# Nanobody substitutions against a RelE/ParE family toxin

A tryptophan on a short strand marks one edge of this binding site, on a type II toxin-antitoxin system RelE/ParE family toxin from Bacteroidales. Beside it lie helices bearing aliphatic side chains and a row of acidic ones. The binder is a nanobody, numbered sequentially along its chain. All structures and outcomes here come from a structural model, so they are plausible predictions that no experiment has checked.

Target sequence: MEIIWEDEASEQLKKIIDFYLQVAGPRTTEKILDKIENTANRLALFPCMGPLESELADLSYTYRSIVTHPHYKIIYRVTEKVIYIVGIWDCRQDPERLKSLITKKKE

Starting nanobody: QVQLVESGGGLVQAGGSLRLSCVVSGSGFRAPRTGWYRQAPGKQRELVAAIIGANVIYYVDSVKGRFTISKDNAKKTVYLQMNSLKPEDTADYFCNLRLSGLGYTDVWGQGTQVTVSS

Predicted starting complex, target first:
Amino acid sequence: MEIIWEDEASEQLKKIIDFYLQVAGPRTTEKILDKIENTANRLALFPCMGPLESELADLSYTYRSIVTHPHYKIIYRVTEKVIYIVGIWDCRQDPERLKSLITKKKE
Amino acid sequence: QVQLVESGGGLVQAGGSLRLSCVVSGSGFRAPRTGWYRQAPGKQRELVAAIIGANVIYYVDSVKGRFTISKDNAKKTVYLQMNSLKPEDTADYFCNLRLSGLGYTDVWGQGTQVTVSS
């Protein structure tokens, strides 16, 4: 299956890269990015391995999530041929904010 | 085995443009991460731009709006279009693939020199 990062997820990933480059340097940033990418790439083999995301259960798409190091989870949805990465969520944040990030629409 | 060959470097006046090419041979073109790095004399190698997965494109702040990374899947080539070049962009530019598996392995090209004169 193909993996496509939606705009919000792409922006969150770039923010994570910028943050760790600033606070921890390039070596640590590479390791964190490797873990996020490795977790995302496993979804191509096992699309349903992440549990259903309960905070998004009332939305029109079926969303799943999977935890990745150290306190992030990848929010995604599965279609016939494509896995859409719709967000990377910092689990330390308020769960209600998750829904607004996923439903955010670019004008 | 995966090999990378960069080309397109050279001498250019400030404000000019160059297009770097990185031809990928072997099976590594679908690497999880593909990027351009640069190294000025006496400095550490630094990230310039990366394609992460299929469609995430990252640029460091110093090149945003001036540089564009892209891929041509048919030619197995990664490009860096560099516009509005500054003397500070003078460096050896290196193409990199970050391969995943049981461990992570970087594949580097030989580099191509870019010199921007004032």

At the start, the nanobody's R33 in CDR1 forms salt bridges with target E30, D34 and E37, while R98 in CDR3 also pairs with D34. CDR2 lies across target W5 and the helix carrying S10, L13, K14, I17 and D18. Each step makes one or more substitutions in the parent, meaning the best design so far, and is judged against it.

## Step 1: S100E

S100E is predicted to weaken binding. Neither serine nor glutamate at this CDR3 position holds a steady contact with the target, and elsewhere the nanobody's V56 loses its packing on target L13. Extra negative charge may be unwelcome near an acidic surface, but the contacts do not establish a cause. The parent stays.

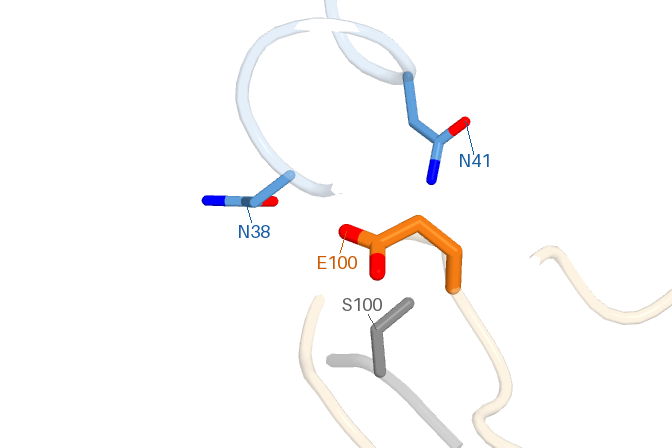
Close-up of S100E with target N38 and N41, with the old side chain in gray, the new one in orange and target residues in blue. Each close-up shows one of several predicted models, with close polar atoms joined by dashes; the text goes by what most predictions agree on, which may be fewer bonds.

## Step 2: I57T

With I57T, computed binding drops sharply, and the model finds no reliable placement for the nanobody. In the parent, this CDR2 residue hydrogen-bonds to target K14 through its backbone. Threonine offers the same backbone groups, so that contact does not explain the loss. Isoleucine is retained.

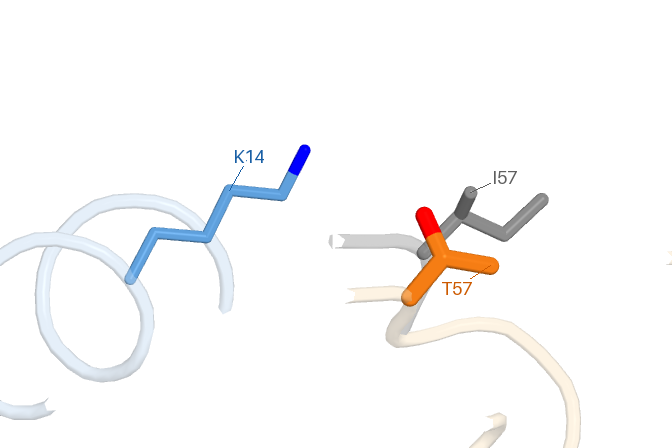
Close-up of I57T with target K14.

## Step 3: Y104R

Y104R leaves predicted binding about the same. The CDR3 tyrosine packs on target D34 and hydrogen-bonds to its backbone. Arginine keeps the packing, forms a salt bridge with D34 and hydrogen-bonds to target N38, while the nanobody's R98 gains contact with E30. Since R33 and R98 already pair with D34, another positive charge may have little to add. The substitution is not kept.

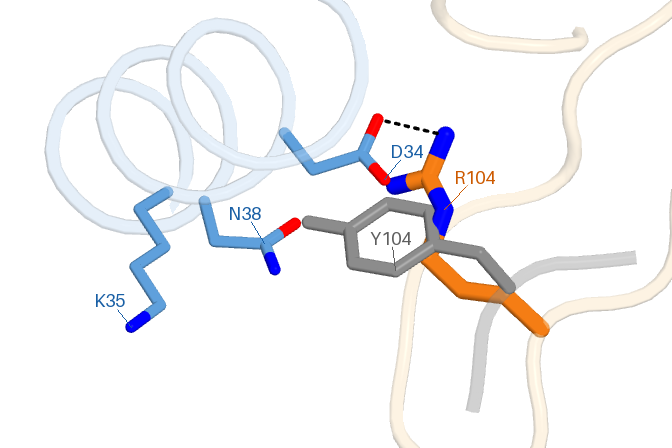
Close-up of Y104R with target D34, K35 and N38.

## Step 4: P32Y+G53A+Y58V+S100E

P32Y+G53A+Y58V+S100E is predicted to strengthen binding, and the nanobody shifts on the target. In CDR1, P32 only grazes target E37 and N41, whereas the larger tyrosine rests against both. In CDR2, G53 hardly reaches E37; alanine packs on W5 and E37 and hydrogen-bonds to E37 through its backbone. Y58V gives up packing on K14 and D18 and a hydrogen bond to D18, keeping only the hydrophobic contact with I17. E100 still has no steady partner.

With the shift, the nanobody's Y37 packs on target E30, Q44 hydrogen-bonds to R27, and A54 meets W5. Its N55 leaves W5, and I52 leaves E37. A closer fit around W5 and E37 may account for the gain, but no single substitution can be credited. All four pass into the new parent.

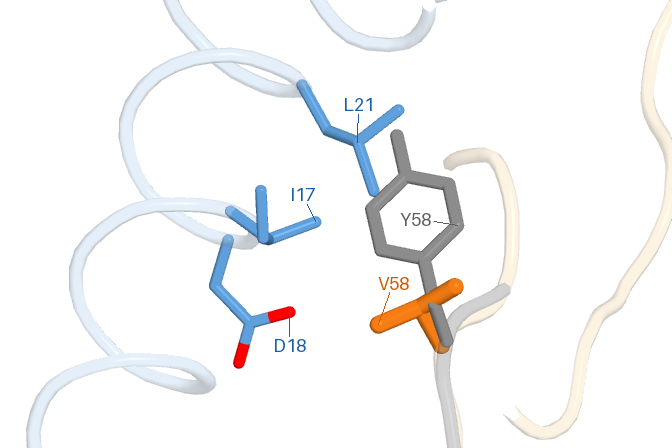
Close-up of Y58V with target I17, D18 and L21, the old binder laid onto the new pose.

## Step 5: V56T+R98K+L102I+Y104L

Computed binding holds level with V56T+R98K+L102I+Y104L. In CDR2, threonine keeps valine's contact with target K14 but loses S10. In CDR3, K98 only brushes E30 and D34 in place of arginine's salt bridge, I102 packs on L45 as leucine does, and L104 gives up tyrosine's packing on D34 and N38. The nanobody's A53 also stops packing on E37. These contacts appear dispensable here, though the combination could hide offsetting effects. The parent is unchanged.

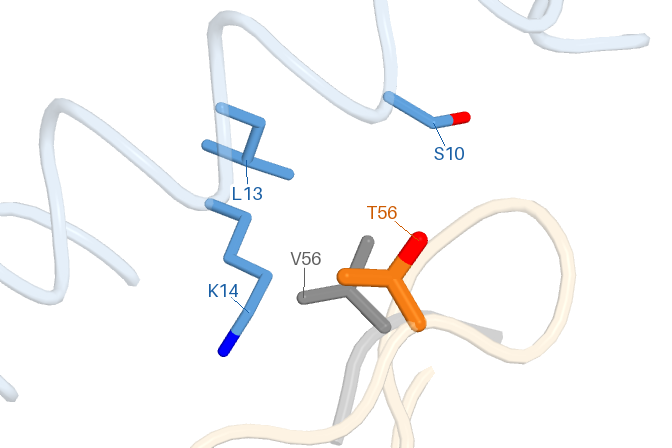
Close-up of V56T with target S10, L13 and K14.

## Step 6: Y104V

Y104V makes no appreciable difference to predicted binding. The tyrosine ring lies against target D34 and N38, while the short valine only just reaches N38. Packing on these polar side chains seems to contribute little. Tyrosine stays.

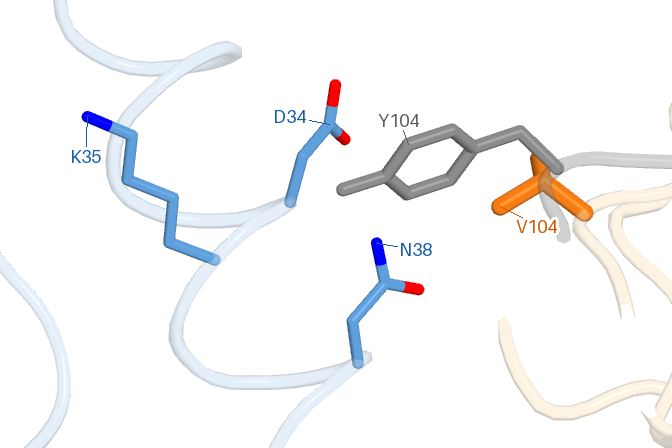
Close-up of Y104V with target D34, K35 and N38.

## Step 7: A53W+V56H+Y59F+Y104H

The A53W+V56H+Y59F+Y104H variant is much less likely to bind, by the model, and its pose shifts. W53 packs on target W5, S10 and L13 and hydrogen-bonds to S10, but loses alanine's packing and backbone bond with E37. H56 sits on I17 instead of S10 and K14. Position 59 trades a faint contact with L21 for one with P26, and H104 has no steady contact.

The nanobody's R30 gains a salt bridge with target E2, and Y32 gains packing on W5 and a hydrogen bond to N41. Against that, R33 loses packing on L33, I52 on L13 and A54 on W5. The two bulkier CDR2 side chains plausibly push the loop out of its seat, although neither is tested alone. The set is discarded.

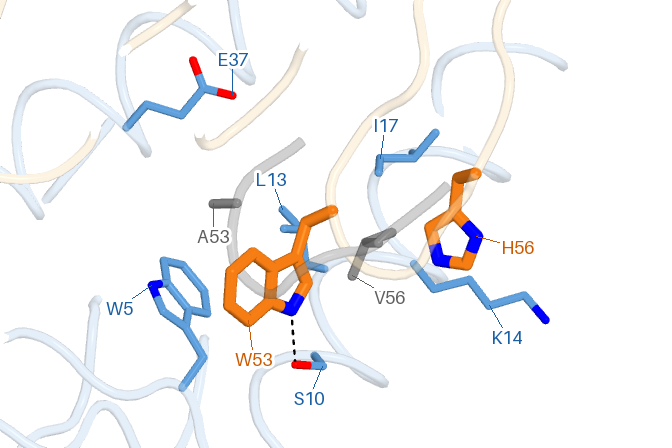
Close-up of A53W and V56H with target W5, S10, L13, K14, I17 and E37.

## Step 8: R33K+I52F+V56Y+R98H

R33K+I52F+V56Y+R98H is predicted to weaken binding greatly, leaving no dependable pose to inspect. In the parent, R33 and R98 supply the salt bridges to the acidic row, I52 packs on target L13 and L33, and V56 on S10 and K14. Lysine cannot reproduce arginine's spread of hydrogen-bond donors, histidine is mostly neutral, and two aromatic rings may crowd CDR2. Any of these could contribute, and none is kept.

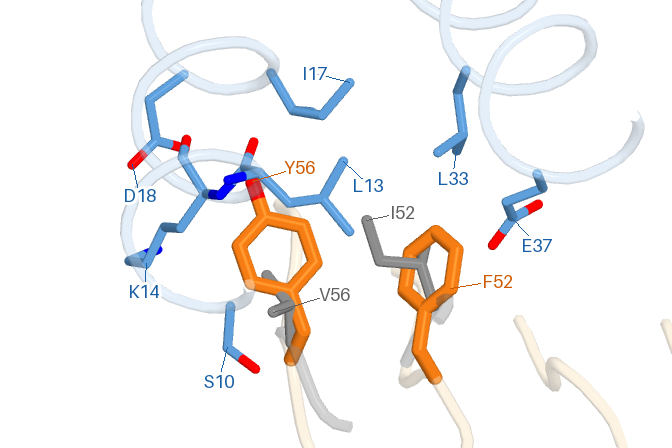
Close-up of V56Y and I52F with target S10, L13, K14, I17, D18, L33 and E37, the variant laid onto the earlier design's pose.

## Step 9: Y104H

Y104H on its own leaves computed binding essentially unchanged. Histidine skims target N38, where tyrosine packs on both D34 and N38. This suggests that the large predicted loss in step 7 comes from the other substitutions. The parent stands.

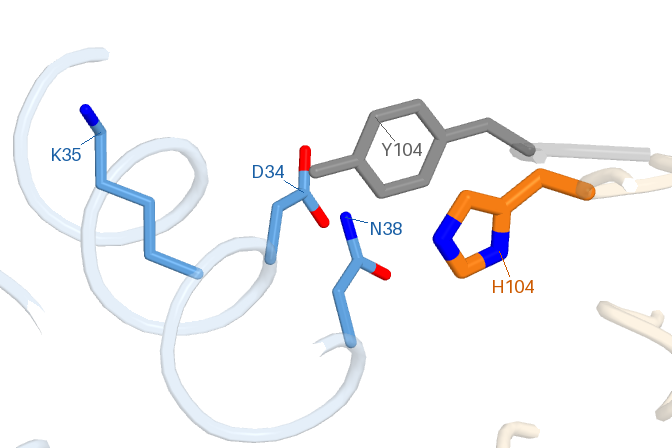
Close-up of Y104H with target D34, K35 and N38.

## Step 10: Y104P

With Y104P, the nanobody is about as likely to bind, by the model. Proline replaces the packing on target D34 and N38 with a glancing touch on N38. It also restricts the backbone and removes an amide hydrogen, so this part of CDR3 appears forgiving of more than side-chain size. It is not carried forward.

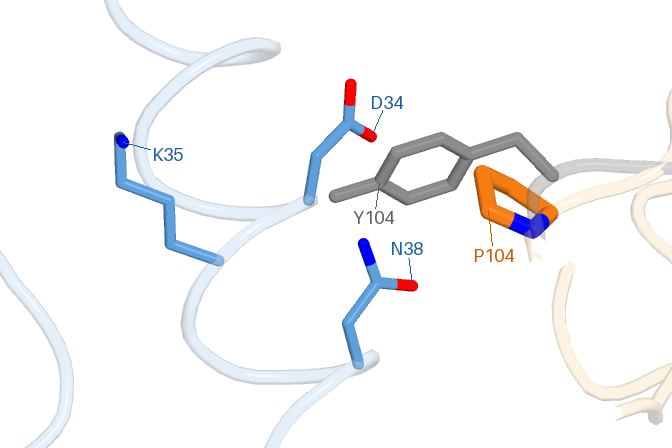
Close-up of Y104P with target D34, K35 and N38.

## Step 11: Y32R+R33L+R98S+L102N

Computed binding falls steeply with Y32R+R33L+R98S+L102N, and the model cannot settle on a complex. The set removes both arginines that pair with target E30, D34 and E37. It also replaces the ring resting on E37 and N41 and puts a polar amide where leucine meets L45. Losing the salt bridges is a likely cause, with the new R32 apparently unable to compensate, but the effects cannot be separated. The parent stays.

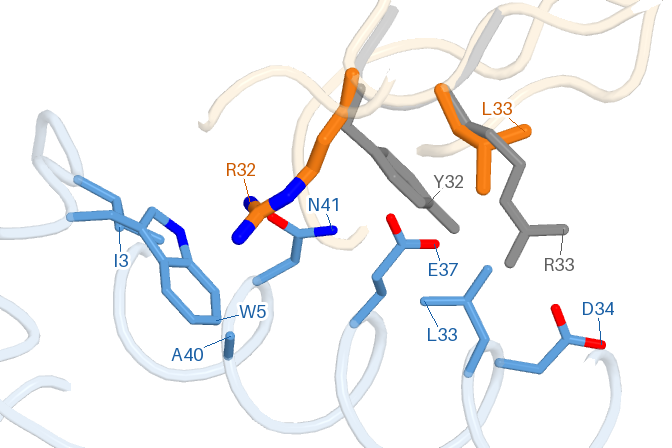
Close-up of Y32R and R33L with target I3, W5, L33, D34, E37, A40 and N41, the variant laid onto the earlier design's pose.

## Step 12: Y32R+R33F+I57L+Y59F

For Y32R+R33F+I57L+Y59F, the model predicts far weaker binding and gives no trustworthy pose. The parent's Y32 packing and R33 salt bridges are again at stake, along with I57, whose backbone binds target K14, and Y59, which lies at the fringe near L21. Phenylalanine might imitate R33's packing on target L33, but it has no charge for the acidic row. R98 is present this time and does not rescue the variant, which is dropped.

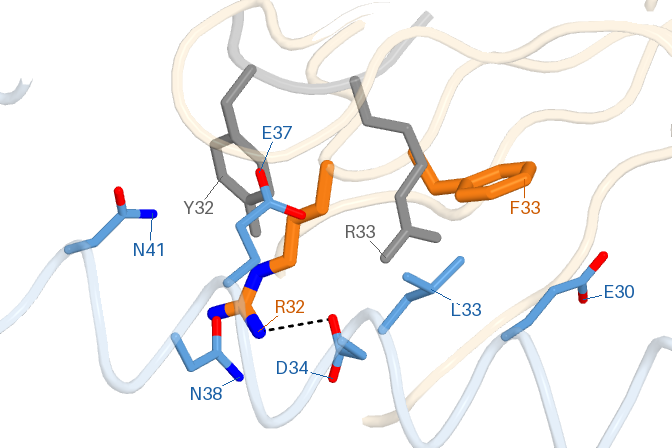
Close-up of R33F and Y32R with target E30, L33, D34, E37, N38 and N41.

## Step 13: A54G

A54G is predicted to strengthen binding. In the parent, this CDR2 alanine packs on target W5 and S10. Glycine gives up that packing and makes a backbone hydrogen bond to S10. Removing the methyl group probably lets the loop approach more closely or adopt a more suitable backbone angle. As the only substitution, it can take the credit, and the variant becomes the parent.

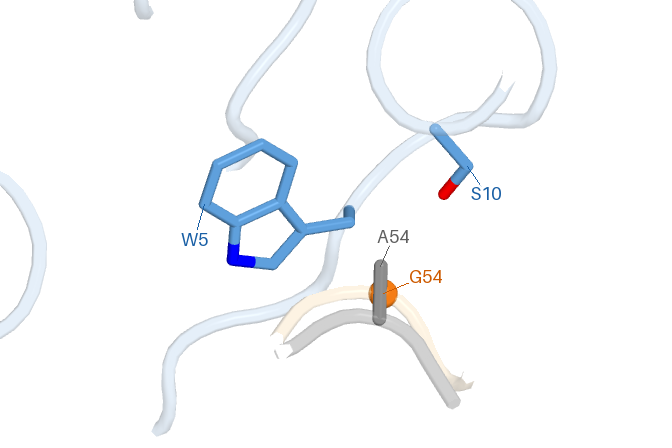
Close-up of A54G with target W5 and S10.

## Step 14: Y104P

On the new parent, Y104P has no clear effect on computed binding. Tyrosine now makes only slight contact with target D34 and N38, and proline makes none that persists, so little is lost. Tyrosine remains.

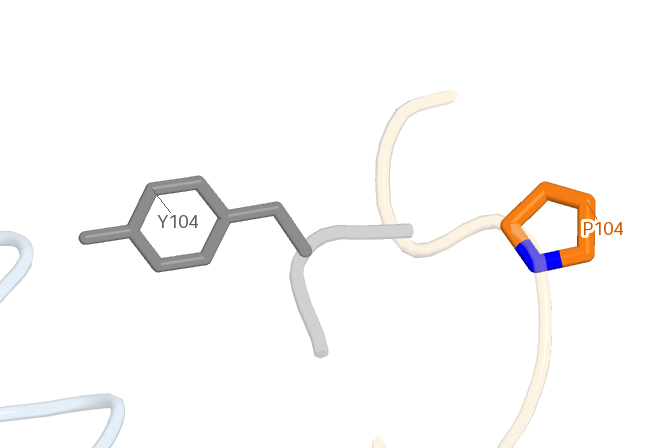
Close-up of Y104P, the old binder laid onto the new pose, with no target residue near enough to be drawn.

## Step 15: V56L

Computed binding goes down with V56L. Valine packs on target S10 and K14, while the longer leucine reaches L13 and K14. On either side of it, the nanobody loses the backbone hydrogen bonds from G54 to S10 and from I57 to K14. The extra length may hold CDR2 away from the helix, outweighing the new hydrophobic contact. Valine is retained.

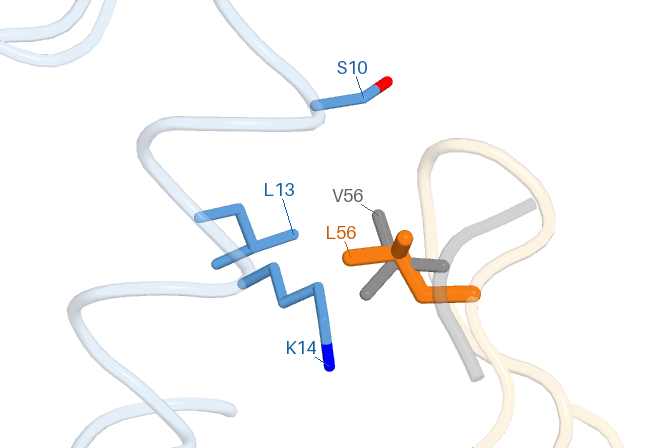
Close-up of V56L with target S10, L13 and K14.

## Step 16: G101A

G101A neither raises nor lowers predicted binding noticeably. The CDR3 glycine lies just within reach of target L45, and alanine has no lasting contact. The added methyl group finds nothing to pack against and is not adopted.

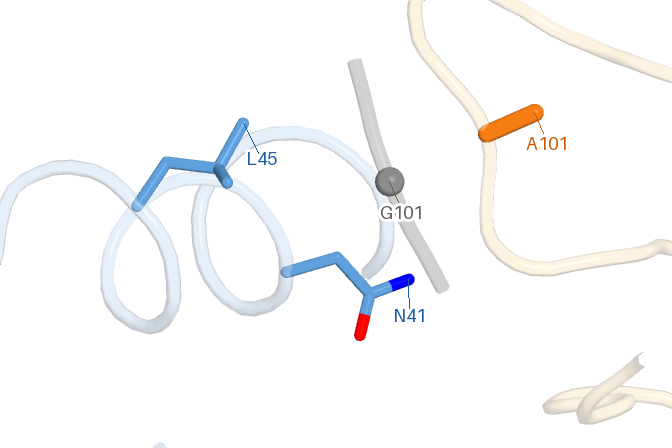
Close-up of G101A with target N41 and L45.

## Step 17: I57T

I57T leaves this parent's computed binding about where it is. Threonine preserves the backbone hydrogen bond to target K14, as expected of a contact that does not use the side chain. The same substitution causes a large predicted loss in step 2, so its effect seems to depend on the surrounding sequence, in a way the contacts do not reveal. Isoleucine stays.

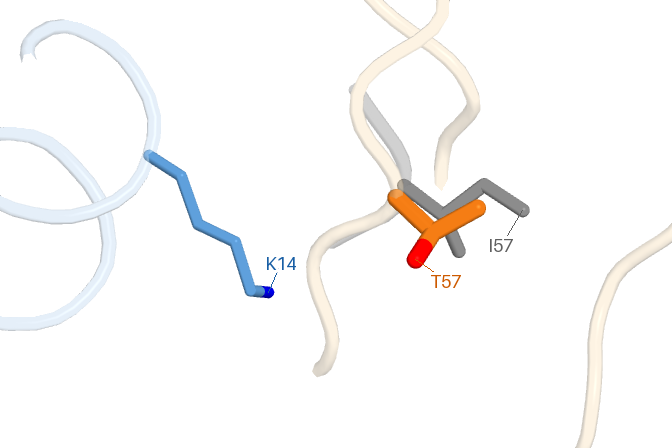
Close-up of I57T with target K14.

## Step 18: I52V+A53P+R98K+Y104P

By the model, I52V+A53P+R98K+Y104P is about as likely to bind as the parent. V52 keeps target L33 but no longer reaches L13. P53 picks up L13 and still packs on W5 and E37, though it lacks the amide hydrogen and loses the backbone bond to E37. K98 loses the salt bridge with D34, and P104 only grazes N38.

The backbone bonds of the nanobody's G54 and I57 also disappear. Proline's packing may compensate, and the result cautions against blaming step 15 on those bonds alone. The parent is unchanged.

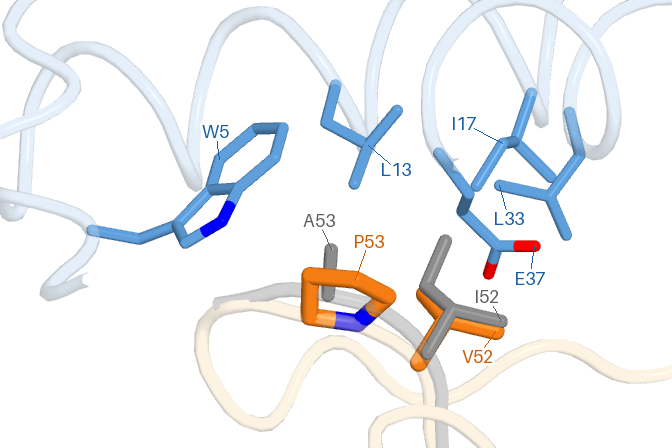
Close-up of A53P and I52V with target W5, L13, I17, L33 and E37.

## Step 19: L102Y

Predicted binding stays level with L102Y. The CDR3 leucine packs on target L45 and F46, while tyrosine contacts only L45. This hydrophobic patch seems to accept either shape without rewarding the larger ring, and leucine is kept.

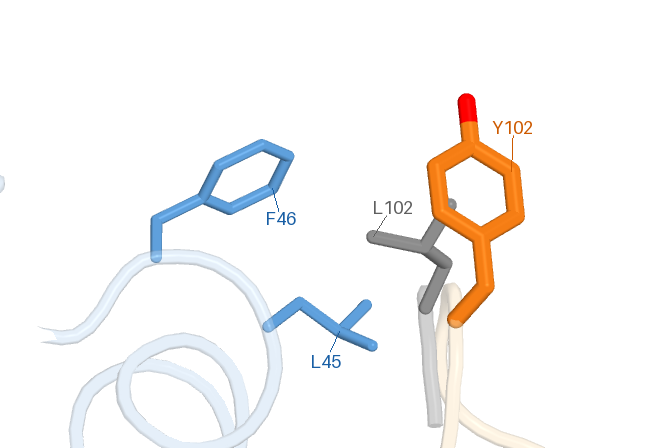
Close-up of L102Y with target L45 and F46.

## The resulting design

The best design is the parent from step 13, carrying P32Y+G53A+A54G+Y58V+S100E. It is predicted to bind more strongly than the starting nanobody, and the model is confident in its interface.

Final nanobody: QVQLVESGGGLVQAGGSLRLSCVVSGSGFRAYRTGWYRQAPGKQRELVAAIIAGNVIVYVDSVKGRFTISKDNAKKTVYLQMNSLKPEDTADYFCNLRLEGLGYTDVWGQGTQVTVSS

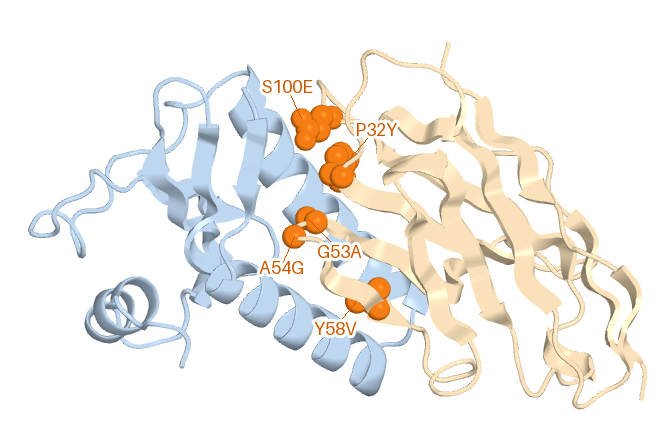
The whole final complex, with the target in pale blue, the binder in pale orange and the side chains that differ from the start as orange spheres.

## What this target wants from a binder

The predictions favor an arginine at nanobody position 33, where it pairs with target E30, D34 and E37 and packs on L33. Every variant replacing it shows a large predicted loss, though all carry other substitutions too. Beside it, Y32 covers E37 and N41. R98 adds a salt bridge to D34 that appears less important, since both combinations with lysine there are tolerated. In the framework, Y37 and Q44 hydrogen-bond to target E30 and R27, and V60 rests on P26, but these positions are untested.

Against target W5 and the neighbouring helix, the model prefers a compact CDR2. That means an aliphatic residue at 52 for L13 and L33, a small one at 53 for W5 and E37, glycine at 54 for a backbone approach to S10, and valine at 56. Position 57 binds K14 through its backbone, with isoleucine the safer choice across parents, and V58 covers I17.

CDR3 offers more freedom and little predicted gain. Leucine, isoleucine or tyrosine at 102 can meet target L45, and 104 accepts very different side chains. E100 is inherited from a successful combination and has no demonstrated benefit of its own. The predictions argue against replacing R33, lengthening the side chain at 56, or loading CDR2 positions 52, 53 and 56 with large rings, although the evidence on rings comes only from combined substitutions.